The starting design is an antibody Fv modelled against a rhodanese domain-containing protein from Gammaproteobacteria. Every structure and effect described here comes from a computational prediction, not a measurement.

Target: MLIIDVRTPEEFSAGHLKGAILIEYQNILEEIENYIDSKDAPIGLYCAAGIRSEFATQALLHHGYHQAVNLGSFTDLWQQYPQLRDESQ

Starting design: VH: EVQLVQSGAEVKKPGESLKISCKGSGYTFTNYYIGWVRQMPGKGLEWMGLIDPEYSMTVYSPSFQGQVTISADKSITTAYLQWSSLKASDTAMYYCARVMNRQHPVFDSWGQGTLVTVSS VL: DIVMTQTPLSSPVTLGQPASISCRSSQSVRDSRDTSLLSWLQQRPGQPPRLLIYEASNRYSGVPDRFSGSGAGTDFTLKISRVEAEDVGVYYCMQGKKRPYTFGGGTKVEIK

Computed backbone of the complex, before any changes:
């Protein structure tokens, strides 16, 4: 699953999930094709509270990315999934 | 003073289209999400969706996905709710509301409501 | 979906007496920072909803201090310490934790 952080560059630099790529939510449709070859690819999106990632997820779903899912809040994911923590930053 | 002023009441027939408006003033329009809320006659409140007016990005409640279109024109600080084909079951009061906090919805300012009546 | 259940459905109250409204969610509405994402709204007859309380207990600007919110997680209470005539209306709780955002069924506060 490709994990996309849809927050700001400043938020991303302050800490992000391991292996996540940064695409701000307003740029999701324009930039997602740089990272995947197929609209069938599994994509998980998160942000600070899950609202920006819901906007982005619904944009992707509307444009045929049927495996896009909103993962919700960065803090929830960080706390619930130790394997996703990137403590190097 | 933050204000959300909605378009006037509508009386329509089934199958007709409709676009109602919500004009924001007294704040920076693109800094806040706008939500739409339905209140059927004698019933409670139902969240329909949100719009980020800066980028025209939308989120719909599953119950309303494909039933309505939410849009905005930031140049005139106005959000819209529209139907391509009204049903009698669309008869309701419709409110727009501003989201105070981009982290989670807290509707801190509400429009006066637009009554939509759909009858044959 | 998180179901919000309000009790009572109707709360007739003598002027100057307290009122207490309960709201229960089918799941916790806490975020990871232990903040309960629960709002209380007032709808006076013929008027739009008005925000009273956000994050379970924070009174919104301009709301009289006779309104207070309490609770956390799944159980919440709105209290009106001394009911005034202008407090007549329907009160709704709303959760902002999980889409779709959902409201309680409402509690009608009326005099007598």
């Amino acid at each position: 699953m490709l994990i996309i952080d849809v927050r700001t560059p400043e938020e991303f630099s302050a800490g992000h999930l391991k292996g996540a790529i940064l695409i701000e939510y307003q740029n999701i449709l324009e930039e997602i094709e740089n990272y995947i070859d197929s609209k069938d690819a599994p994509i998980g999106l998160y942000c600070a509270a899950g609202i920006r990632s819901e906007f982005a997820t619904q944009a992707l779903l509307h444009h045929g990315y049927h495996q896009a899912v909103n993962l919700g809040s960065f803090t929830d994911l960080w706390q619930q999934y130790p394997q996703l923590r990137d403590e190097s930053q | 003073e933050v204000q959300l002023v909605q378009s006037g009441a509508e009386v329509k027939k089934p199958g007709e289209s409709l676009k109602i408006s919500c004009k924001g003033s007294g704040y920076t329009f693109t800094n806040y999400y706008i939500g739409w809320v339905r209140q059927m006659p004698g019933k409670g409140l139902e969240w329909m969706g949100l719009i980020d007016p800066e980028y025209s990005m939308t989120v719909y409640s599953p119950s309303f996905q494909g039933q309505v279109t939410i849009s905005a024109d930031k140049s005139i600080t106005t959000a819209y709710l529209q139907w391509s084909s009204l049903k009698a079951s669309d008869t309701a009061m419709y409110y727009c509301a501003r989201v105070m906090n981009r982290q989670h919805p807290v509707f801190d300012s509400w429009g006066q409501g637009t009554l939509v009546t759909v009858s044959s | 979906d998180i179901v919000m259940t309000q009790t009572p459905l109707s709360s007739p109250v003598t002027l100057g007496q307290p009122a207490s409204i309960s709201c229960r969610s089918s799941q916790s509405v806490r975020d990871s920072r232990d903040t309960s994402l629960l709002s209380w709204l007032q709808q006076r007859p013929g008027q739009p909803p008005r925000l009273l309380i956000y994050e379970a207990s924070n009174r919104y600007s301009g709301v009289p201090d006779r309104f207070s919110g309490s609770g956390a997680g799944t159980d919440f209470t709105l209290k009106i310490s001394r009911v005034e005539a202008e407090d007549v209306g329907v009160y709704y709780c709303m959760q902002g934790k999980k889409r779709p955002y959902t409201f309680g069924g409402g509690t009608k506060v009326e005099i007598k």

Binder residues are marked HC (heavy chain) or LC (light chain), with sequential numbering along each. HC Y33, L50, D52, M57 and V59 gather around F55 on a target helix. HC D52 also hydrogen-bonds to target Y25, while HC Y55 and M57 lie against target Y25 and Q26. Elsewhere, HC Q103 meets target A49, LC S32 touches target T75, and LC R99 forms a salt bridge with target E54.

## HC V59→Y

HC V59, in CDR-H2, rests against target E54 and F55. With tyrosine here, the variant is predicted to bind much more weakly. The model cannot place it confidently, perhaps because the ring is too large for the space valine fills.

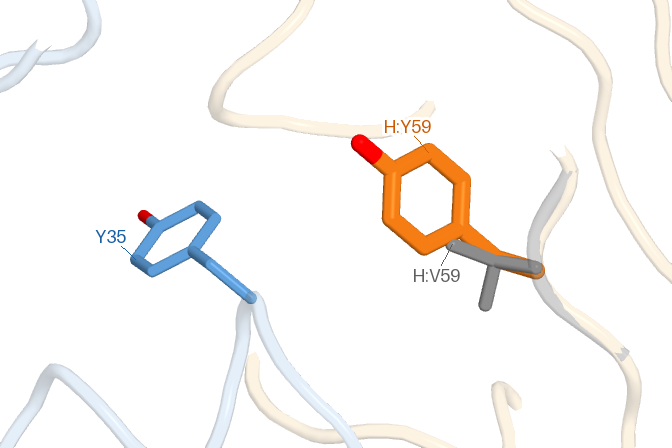
HC V59→Y near target Y35, with the parent overlaid on the new pose; close-ups show old side chains in gray, new ones in orange and target residues in blue. Here and below, any dashes link polar atoms that lie close in one sampled model; the text goes by what most predictions agree on, which may be fewer bonds.

## HC Y55→Q

Glutamine replaces the CDR-H2 tyrosine that lies against target Y25 and Q26. By the model, binding becomes far less likely. No reliable pose emerges; a flexible amide probably cannot supply the ring's broad packing surface.

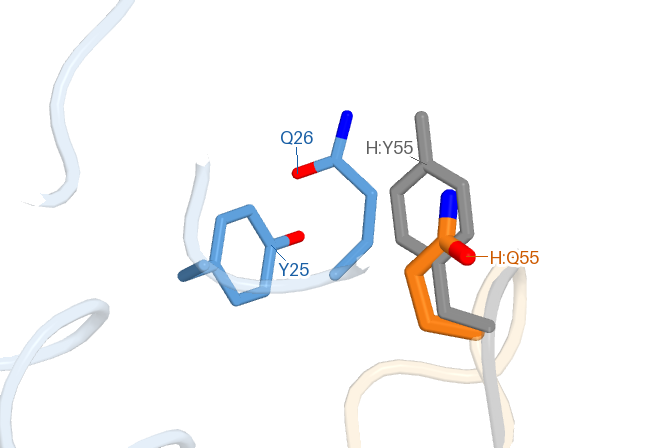
HC Y55→Q with target Y25 and Q26.

## HC V59→R

This edit puts a long, positive side chain in place of the valine touching target E54 and F55. Predicted binding weakens, and the pose is uncertain. Any attraction to target E54 apparently fails to make up for losing compact nonpolar packing.

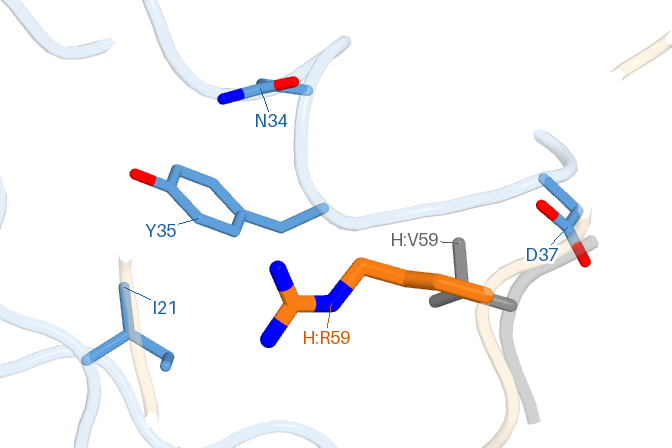
HC V59→R with target I21, N34, Y35 and D37, the parent overlaid on the new pose.

## HC Y33→D and LC S32→G

HC Y33 in CDR-H1 contacts target I51 and F55, and LC S32 in CDR-L1 touches target T75. The double variant is much less likely to bind, by the model, and has no dependable pose. Placing a charge against hydrophobic residues is a plausible cause, although this variant does not separate the edits.

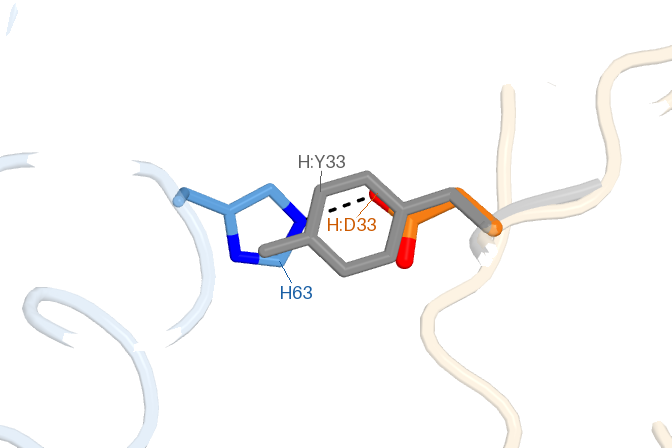
HC Y33→D with target H63, the parent overlaid on the new pose.

## HC Q103→D

In CDR-H3, aspartate replaces the glutamine resting on target loop residue A49. The variant is predicted to bind more tightly and becomes the parent. Aspartate keeps the same contact, so packing alone does not explain the gain. Its charge may suit nearby target R52, though no salt bridge is modelled.

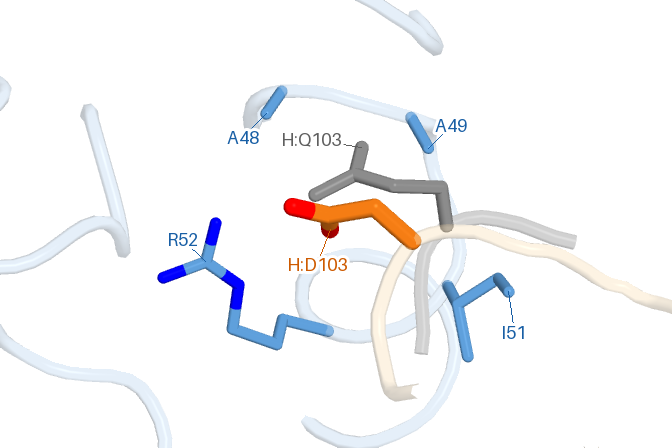
HC Q103→D with target A48, A49, I51 and R52.

## HC Y33→D

The tyrosine covering target I51 and F55 now becomes aspartate with no accompanying edit. Computed binding falls sharply, leaving no trustworthy pose. This edit is therefore damaging alone, probably because a short carboxylate cannot cover a hydrophobic patch and is costly to bury.

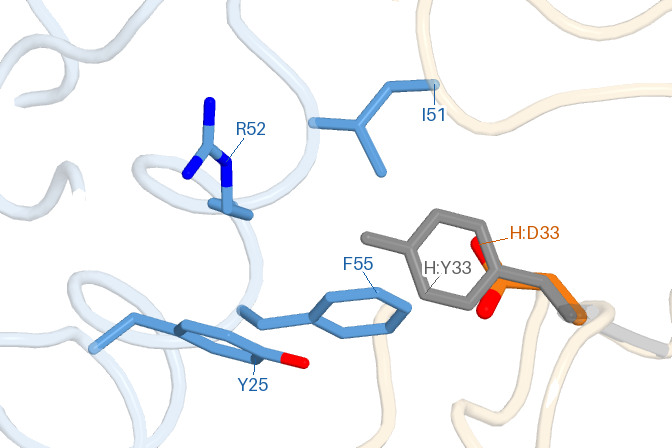
HC Y33→D with target Y25, I51, R52 and F55.

## HC Y55→F and HC M57→F

Two CDR-H2 residues become phenylalanine. In the parent, HC Y55 touches target Y25 and Q26, and HC M57 touches target Y25 and F55. Much weaker binding is predicted, without a settled pose. The lost hydroxyl, the rigid replacement for methionine, or both could be responsible.

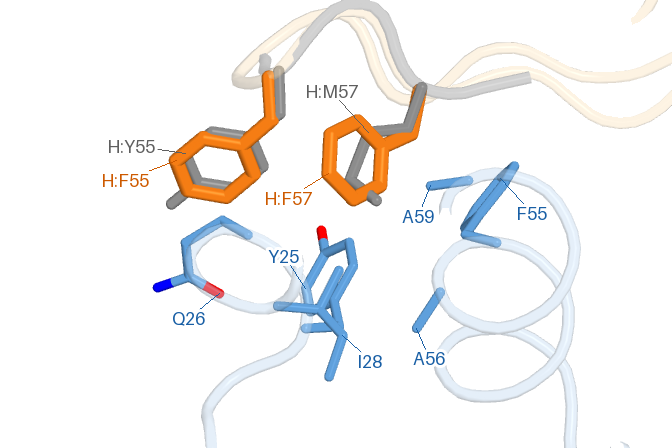
HC Y55→F and HC M57→F with target residues including Y25, Q26 and F55.

## HC R102→Y

HC R102, in CDR-H3, hydrogen-bonds to target Y25 in the parent. The model rates the tyrosine variant less likely to bind. The new ring only grazes target I51, and LC R99 gains a contact with that residue. Neither seems to compensate for the missing hydrogen bond.

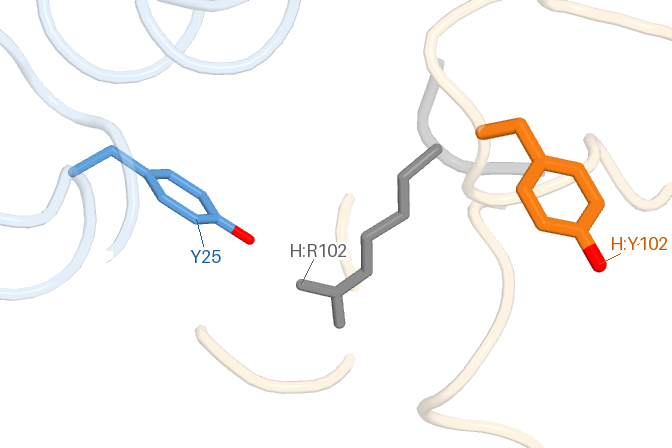
HC R102→Y with target Y25.

## HC Y33→G and HC L50→I

Glycine removes the ring lying on target I51 and F55, while isoleucine reshapes a CDR-H2 side chain that also meets target F55. The pair is predicted to bind far more weakly, and its placement is unresolved. Losing the ring is the likelier cause, given the aspartate result, but the isoleucine is not tested alone.

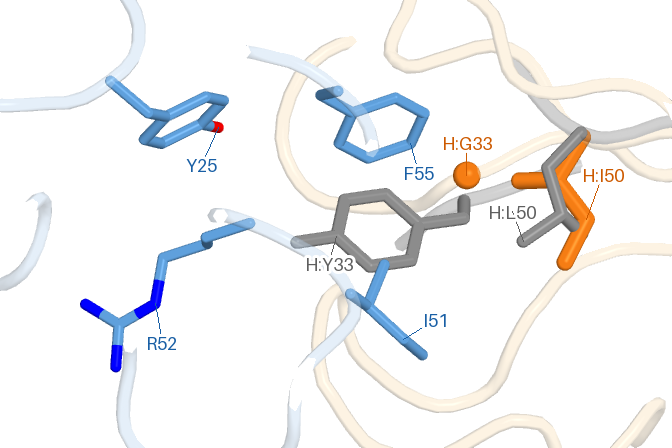
HC Y33→G and HC L50→I with target Y25, I51, R52 and F55.

## HC M57→F

Here only the methionine touching target Y25 and F55 changes. Binding is far less likely, by the model, which finds no convincing pose. Methionine can probably bend between the target's rings where phenylalanine cannot. This edit could account for the earlier double phenylalanine result, leaving the effect of HC Y55→F unknown.

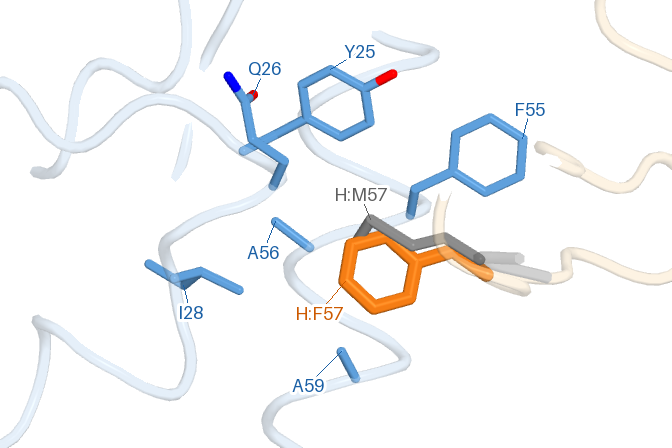
HC M57→F with target Y25, Q26, I28, F55, A56 and A59.

## HC V59→E

Glutamate takes the place of the valine beside target E54 and F55. Predicted binding drops steeply. With no reliable pose, the cause can only be inferred: the edit brings a negative charge toward target E54 and gives up a compact hydrophobic contact.

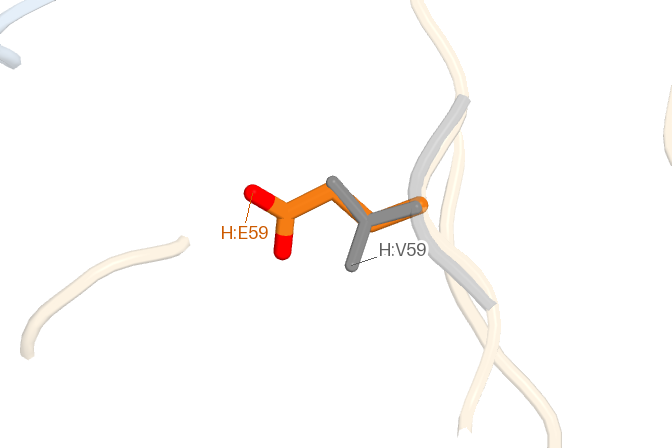
HC V59→E with the parent overlaid on the new pose and no target residue close enough to draw.

## HC V59→E and LC R99→S

The same valine edit is paired with serine in CDR-L3, where LC R99 salt-bridges target E54 and hydrogen-bonds to the backbone of target G50. This variant is predicted to bind more weakly than the parent. HC E59 contacts target E54, F55 and Q58, placing like charges close together, while LC S99 only brushes target E54. The loss is smaller than with glutamate alone, suggesting that serine offsets some of it.

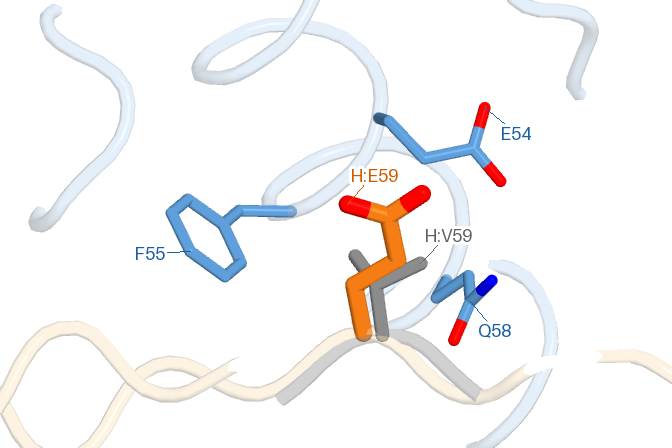
HC V59→E with target E54, F55 and Q58.

## HC D103→V

Valine replaces the aspartate against target A49. The model makes this variant much less likely to bind. The contact persists, so the difference may lie in charge or shape, consistent with a carboxylate being useful near target R52.

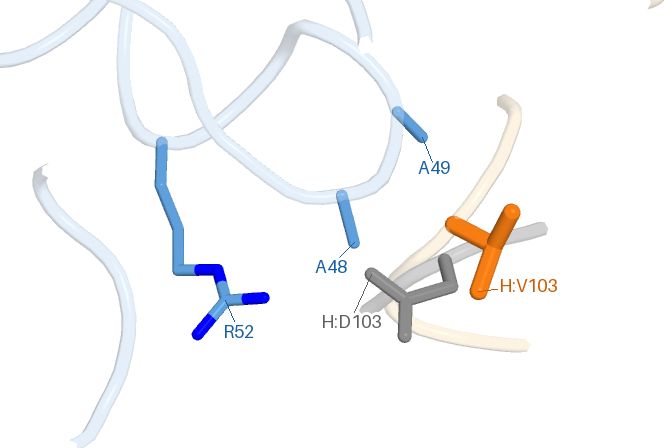
HC D103→V with target A48, A49 and R52.

## HC H104→S and LC R99→S

HC H104 in CDR-H3 has no consistent target contact, whereas LC R99 engages target G50 and E54. With serine at both positions, the variant is predicted to bind much more tightly and becomes the parent. HC S104 lightly touches target I51, LC S99 lies against target E54, and HC P105 gains packing with target I51. Smaller side chains may let the loops settle better, though neither edit can be credited alone.

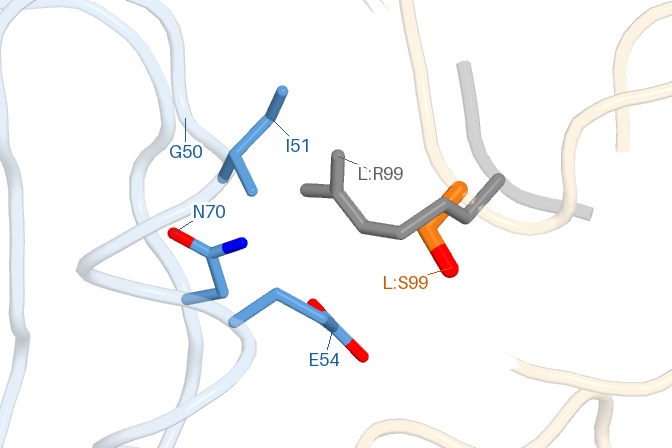
LC R99→S with target G50, I51, E54 and N70.

## LC S99→K

Lysine restores a positive charge where serine rests against target E54. Modelled binding is far weaker. Lysine does form a salt bridge with target E54, but other contacts disappear: HC V59 packing with target Q58, the backbone hydrogen bond from HC Y60 to target Q58, and the hydrogen bond from HC R102 to target Y25. A long side chain here may shift the wider interface.

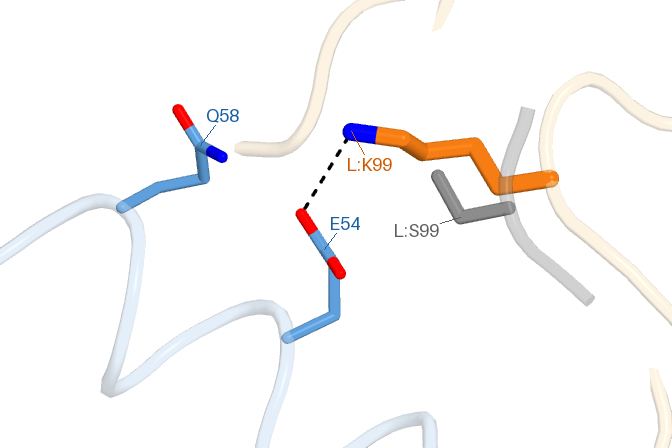
LC S99→K with target E54 and Q58.

## HC P105→V

The CDR-H3 proline lying against target I51 becomes valine. Tighter binding is predicted, and the edit is kept. Valine makes only glancing contact with target I51, and a salt bridge between LC K97 and target D76 is lost, so the contacts do not explain the gain. Relief of proline's backbone constraint is one possibility.

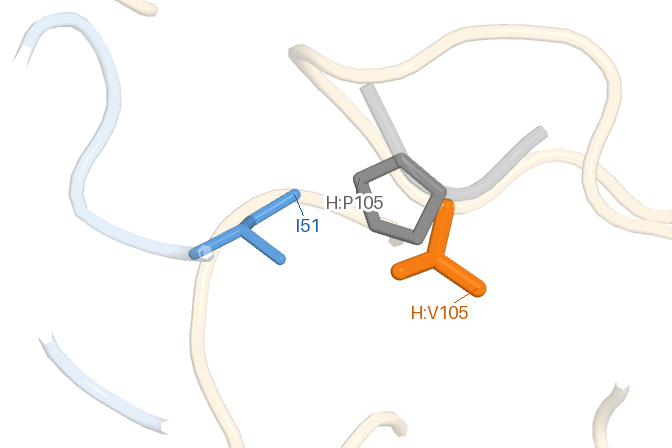
HC P105→V with target I51.

## The resulting design

The best design carries HC Q103→D, HC H104→S, HC P105→V and LC R99→S. It is predicted to bind much more tightly than the starting design, with a confidently modelled interface.

Final design: VH: EVQLVQSGAEVKKPGESLKISCKGSGYTFTNYYIGWVRQMPGKGLEWMGLIDPEYSMTVYSPSFQGQVTISADKSITTAYLQWSSLKASDTAMYYCARVMNRDSVVFDSWGQGTLVTVSS VL: DIVMTQTPLSSPVTLGQPASISCRSSQSVRDSRDTSLLSWLQQRPGQPPRLLIYEASNRYSGVPDRFSGSGAGTDFTLKISRVEAEDVGVYYCMQGKKSPYTFGGGTKVEIK

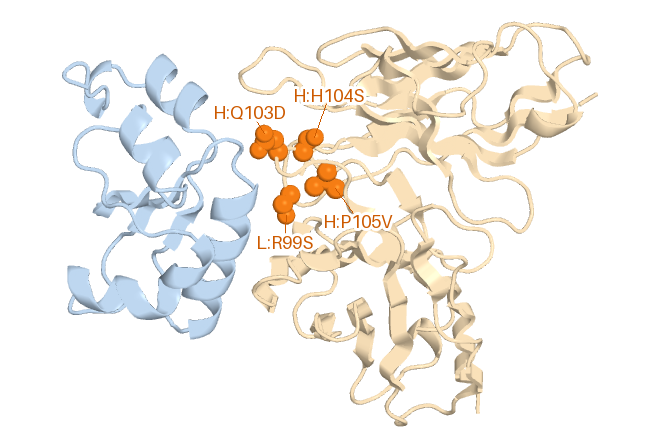
The whole final complex, with the target pale blue, the binder pale orange and side chains that differ from the start as orange spheres.

The predictions favor a close heavy-chain fit around target Y25, I51 and F55: tyrosines at HC 33 and 55, flexible methionine at HC 57 and compact valine at HC 59. HC L50 and D52 also contact this patch, though neither is varied alone. Around it, they favor arginine at HC 102 to hydrogen-bond with target Y25, aspartate at HC 103 beside target A49, small serines at HC 104 and LC 99 taken together, and valine over proline at HC 105.

They disfavor removing the rings at HC 33 or 55, a rigid ring at HC 57, bulk or charge at HC 59, and valine at HC 103. A long, positive side chain at LC 99 also appears best avoided, even though it can form a salt bridge with target E54.